Q: The target is phosphoribosylglycinamide formyltransferase from the Bacteroidota/Chlorobiota group.

Target sequence: MGEEAQAKNPIPRFVAFASGSGSNFESILKAIERGDLQATCVGLIASRPQIGAIDKALDRDIPVHVLPQKGSESTNMSSSLDKELTNVVESMRPDFGVLAGYLQKLPSSILDVISGPVFNIHPSLLPKFGGKGFYGIRVHEAVLEAGETESGCTVHLVTDHYDEGPILAQARLSIPANCTPKDLAAAVLRLEHTLYPITIQTTLEDYGTLQSTFATAH

Starting minibinder: RVIVEVTPEGVEVEAPPGYTVEVRVDGNVVTIEIRRGDHKSIYIFLVANLSDRPSTRIPIVVN

A: None of these binders has been made or tested; their structures and binding effects are all predictions.

Q: What does N63Y do in the first trial?

A: Its predicted effect is negative. Asn63, in the loop that ends the binder, only grazes target Arg190. With tyrosine there, the binder has no reliable placement, which so faint a contact does not explain.

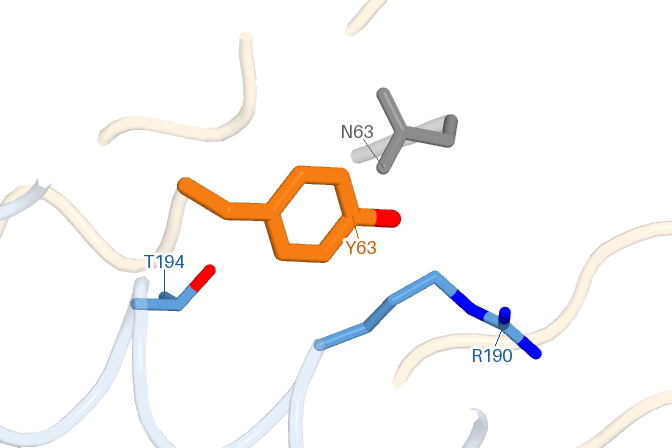
N63Y is laid onto the earlier pose near target Arg190 and Thr194, with the old side chain gray, the new one orange and target residues blue. Only one of the repeated predictions is pictured each time, with dashes for its possible hydrogen bonds; the discussion ignores those that don't recur across predictions.

Q: What about F45H?

A: The predicted effect is negative. Phe45, on the binder's fifth strand, rests against target Ala169, Leu195 and Ile198, whereas the histidine variant's pose is uncertain. A smaller, more polar ring probably suits this hydrophobic patch poorly.

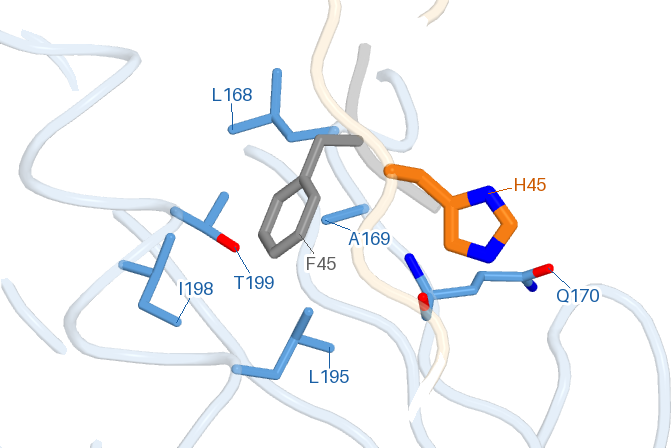
F45H is overlaid on the earlier pose among target residues including Ala169, Leu195 and Ile198.

Q: How does N49Q fare?

A: It has a negative predicted effect. The binder's loop residue Asn49 hydrogen-bonds to target Asp206, and no convincing pose emerges with glutamine. The amide survives, but an extra methylene may carry it out of position.

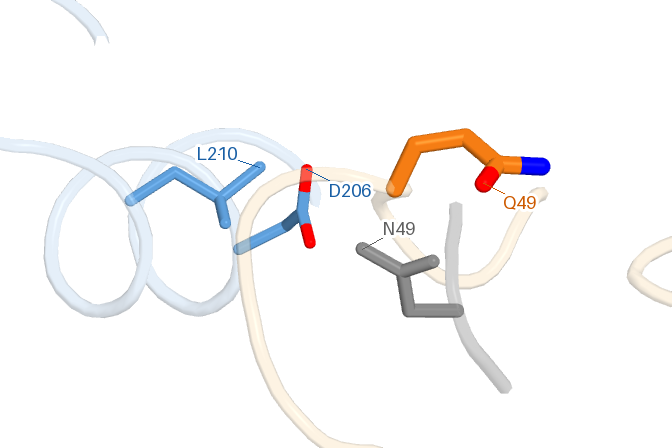
N49Q is placed on the earlier pose beside target Asp206 and Leu210.

Q: And Y43A?

A: The prediction is negative, so the start remains the best design so far. Tyr43, on the binder's fifth strand, lies against target Ala171 and Thr194. Alanine leaves the placement in doubt, plausibly because a methyl cannot fill the ring's space between target strand and helix.

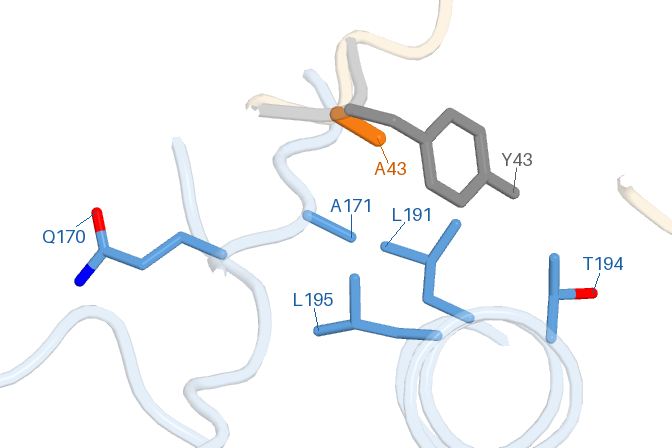
Y43A is superimposed on the earlier pose near target Ala171, Leu191 and Thr194.

Q: What happens with I42E?

A: The predicted effect is strongly positive, and the edit is carried forward. Ile42, on the same binder strand, forms a backbone hydrogen bond with target Arg172 and leans against it. Glutamate keeps that bond and adds a salt bridge to the arginine, so complementary charge likely explains the gain.

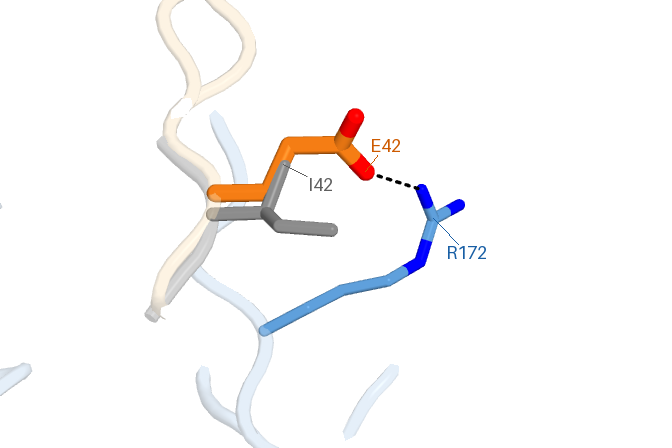
I42E is shown with target Arg172.

Q: With Glu42 in the binder, what does I44F do?

A: Its predicted effect is about neutral, and it is not kept. Binder Ile44 pairs backbone to backbone with target Gln170. Phenylalanine preserves this and also touches target Gln170 and Arg172, but covering these polar residues seems to bring little.

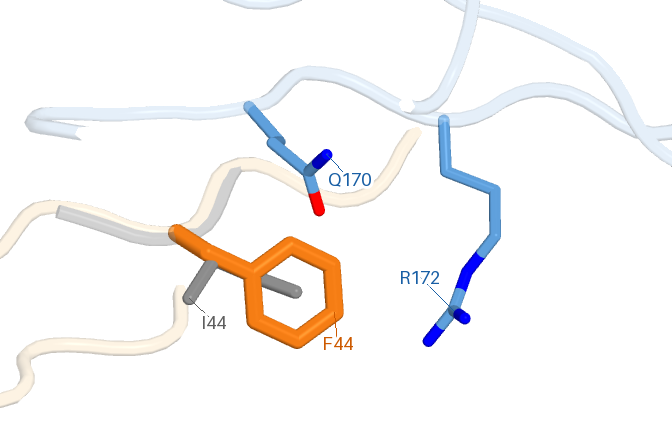
I44F appears beside target Gln170 and Arg172.

Q: How does R53D turn out?

A: The predicted effect is strongly negative. From a binder loop, Arg53 hydrogen-bonds to the backbone of target Thr202, lies against Glu205 and Asp206 on that helix, and forms a salt bridge with Glu205. Aspartate yields no dependable pose, presumably being too short and of unsuitable charge for this acidic patch.

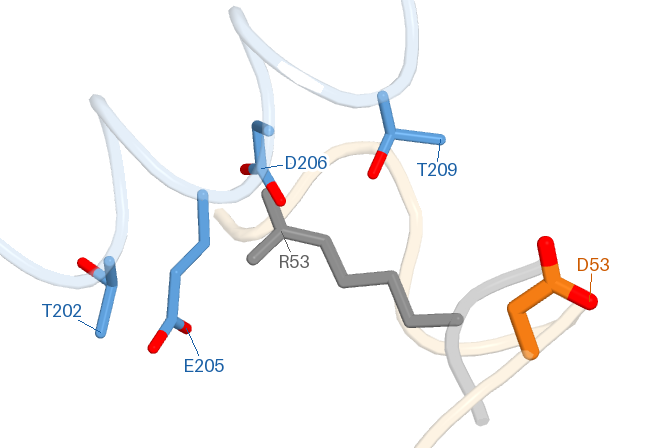
R53D is shown with target Thr202, Glu205 and Asp206.

Q: And R53S, at the same position?

A: This too is strongly negative in the predictions. Serine holds no lasting target contact, while binder Asn49 loses its bond to target Asp206 and binder Tyr43 its contact with target Leu191. Since an uncharged replacement also suffers, losing arginine's interactions probably matters even without repulsion.

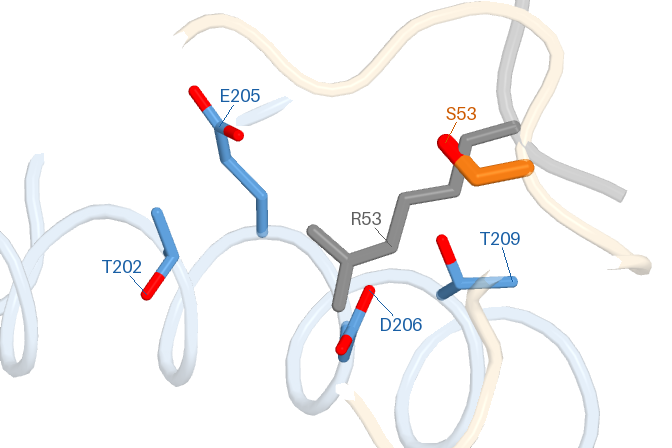
R53S is drawn near target Thr202, Glu205 and Asp206.

Q: What comes of I44E?

A: A large negative effect is predicted. The pose shifts, and binder residue 44 trades its backbone bond with target Gln170 for a backbone bond, packing and a salt bridge with target Arg172. Binder Glu42 loses both links to that arginine, and binder Arg1 loses its salt bridge to target Asp36. Binder Phe45 gains contacts with target Ala171, Leu191 and Thr194, apparently too little to offset the slipped strand pairing.

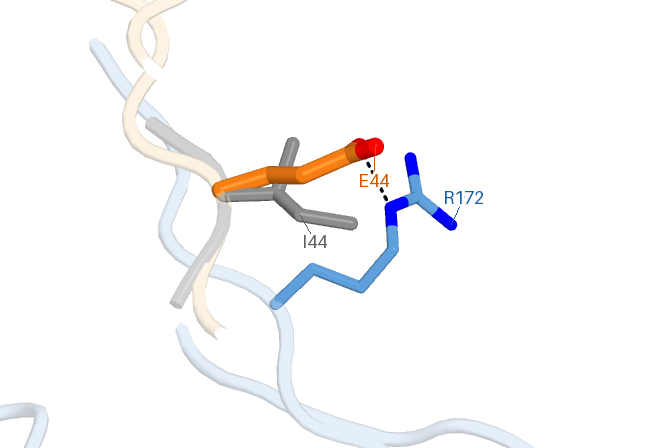
I44E is shown at target Arg172, with the old binder laid onto the new pose.

Q: What about V61D?

A: The predicted effect is positive, so it joins I42E in the best design so far. The binder's loop residue Val61 hydrogen-bonds through its backbone to target Thr194, which aspartate merely brushes. Binder Arg53 also stops resting on target Asp206. These contacts do not account for the gain.

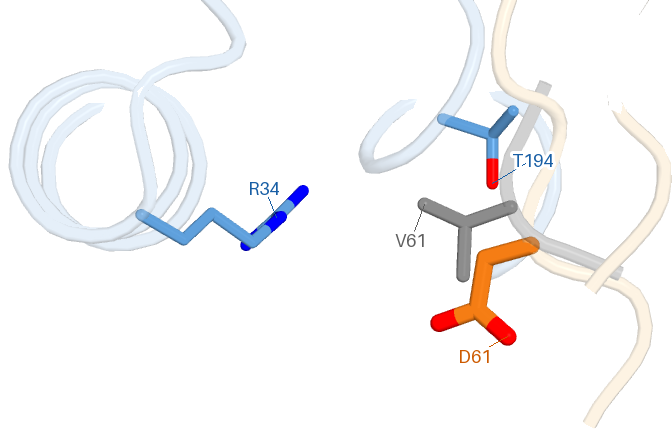
V61D appears with target Arg34 and Thr194.

Q: What does I44E do on this new background?

A: It is predicted to have a negative effect. This time binder Glu44 keeps the backbone bond with target Gln170 and adds a salt bridge to target Arg172. That looks favorable, so the cause is unclear, though it may compete with binder Glu42 for the arginine.

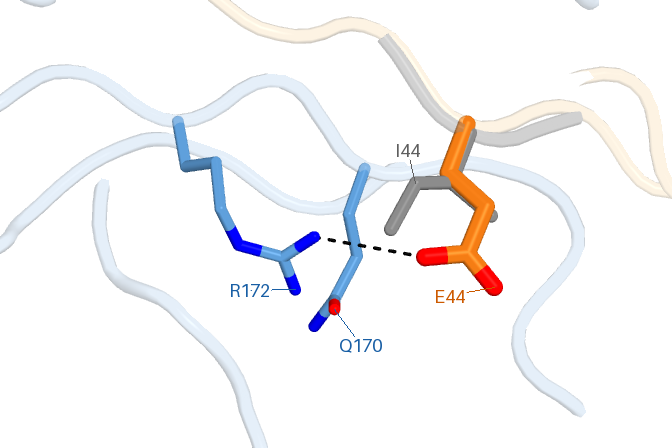
I44E is drawn beside target Gln170 and Arg172.

Q: How does L46E fare?

A: The predicted effect is negative. Leu46, on the binder's fifth strand, touches target Leu168 and pairs with its backbone. Glutamate pairs with target Gln170 instead as the pose slides. Binder Ile44 moves onto target Arg172, costing binder Glu42 its backbone bond and salt bridge, and binder Phe45 replaces Tyr43 against target Ala171. Leucine's nonpolar contact may help keep the strands aligned.

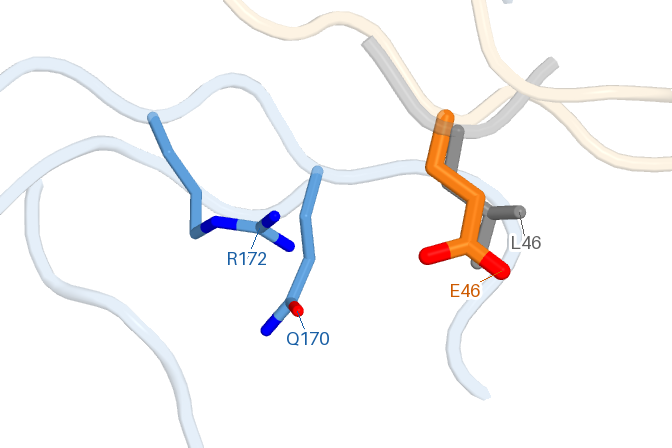
L46E is shown near target Gln170 and Arg172, with the old binder overlaid on the new pose.

Q: And I44Y?

A: Here the predicted effect is negative. Tyrosine retains isoleucine's backbone bond with target Gln170, and it both touches and hydrogen-bonds to target Arg172. The contacts leave the loss unexplained, but none of the replacements at binder position 44 benefits from reaching that arginine.

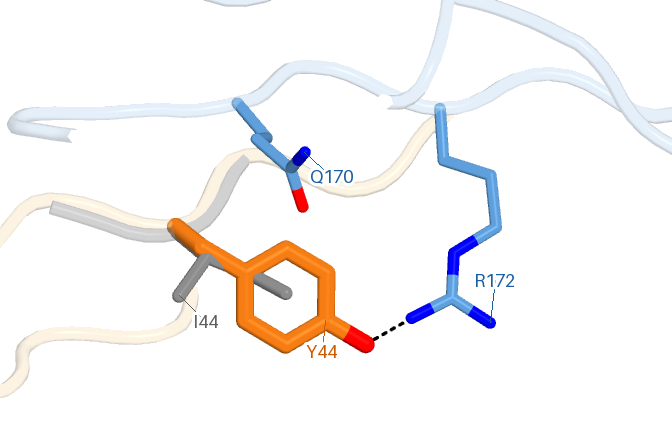
I44Y appears with target Gln170 and Arg172.

Q: What does S41T do?

A: It has a positive predicted effect and is kept. Ser41, on the binder's fifth strand, skims target Arg172 and Leu191. Threonine skims those and target Leu173, while binder Tyr43 loses contact with target Leu191. Such faint contacts explain little; threonine's preference for strands may steady the pairing edge.

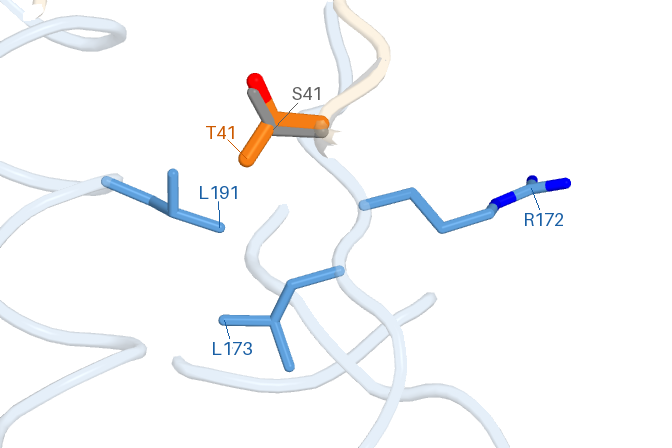
S41T is shown with target Arg172, Leu173 and Leu191.

Q: What happens with E42T?

A: The effect is predicted to be strongly negative. Binder Glu42's backbone bond and salt bridge with target Arg172 disappear. Threonine instead sits against target Thr202 and hydrogen-bonds to target Asp206 through both backbone and side chain. This relocation suggests that the charge pair helps position the binder.

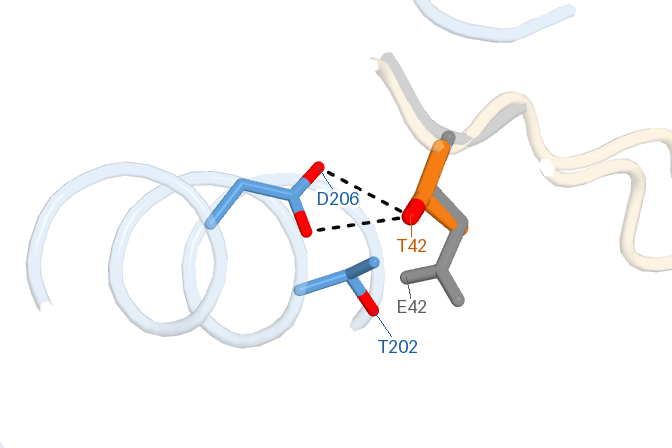
E42T is drawn near target Thr202 and Asp206, with the old binder laid onto the new pose.

Q: How about R1P?

A: The predicted effect is essentially neutral, and arginine stays. The binder's loop residue Arg1 forms a salt bridge with target Asp36 but lies near the like charge of target Arg34. Proline makes no persistent contact, so losing an attraction and a repulsion together may cancel out.

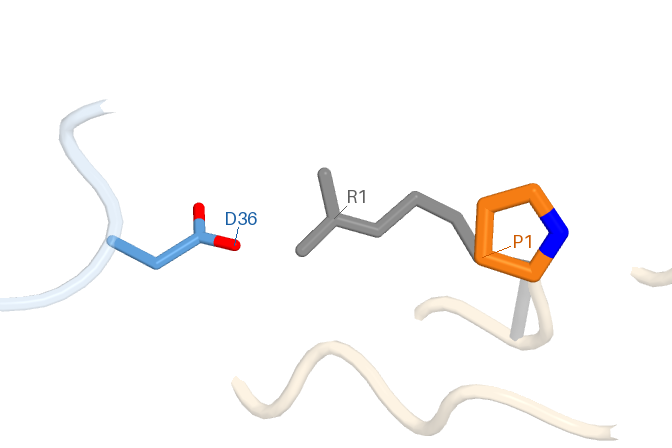
R1P appears beside target Asp36.

Q: Which design is best overall?

A: It is S41T+I42E+V61D, with a strongly positive predicted effect relative to the start and a confidently modelled interface.

Its sequence: RVIVEVTPEGVEVEAPPGYTVEVRVDGNVVTIEIRRGDHKTEYIFLVANLSDRPSTRIPIDVN

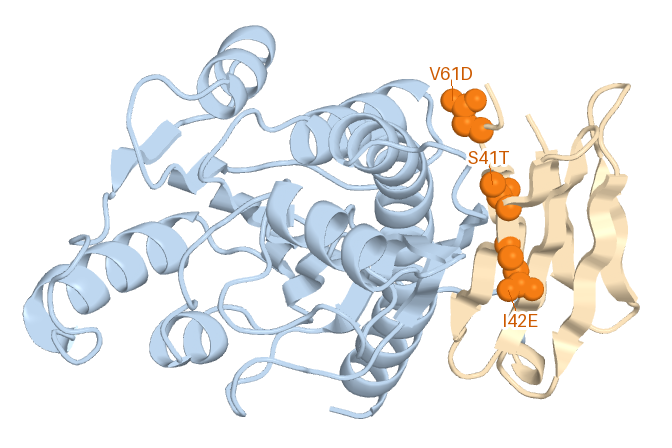
The final complex shows the target in pale blue and the binder in pale orange, with the side chains of S41T+I42E+V61D as orange spheres.

Q: What does this target want from a binder?

A: The predictions favor a strand whose positions 42, 44 and 46 pair with the backbones of target Arg172, Gln170 and Leu168, with glutamate at 42 for the salt bridge and leucine at 46. Between these, the binder's large rings at Tyr43 and Phe45 cover a mostly nonpolar surface. The acidic stretch of target helix at Glu205 and Asp206 favors a long, positive Arg53 and a short amide, Asn49, on the binder. Binder Thr41 and Asp61 are also preferred, for less clear reasons, while position 1 tolerates proline and position 44 accepts isoleucine or phenylalanine.

On the binder, the predictions disfavor alanine at 43, histidine at 45, a longer amide at 49, tyrosine at 44 or 63, and giving up Glu42 or Arg53. They also disfavor an extra glutamate at 44 or 46, which can pull the strand out of register.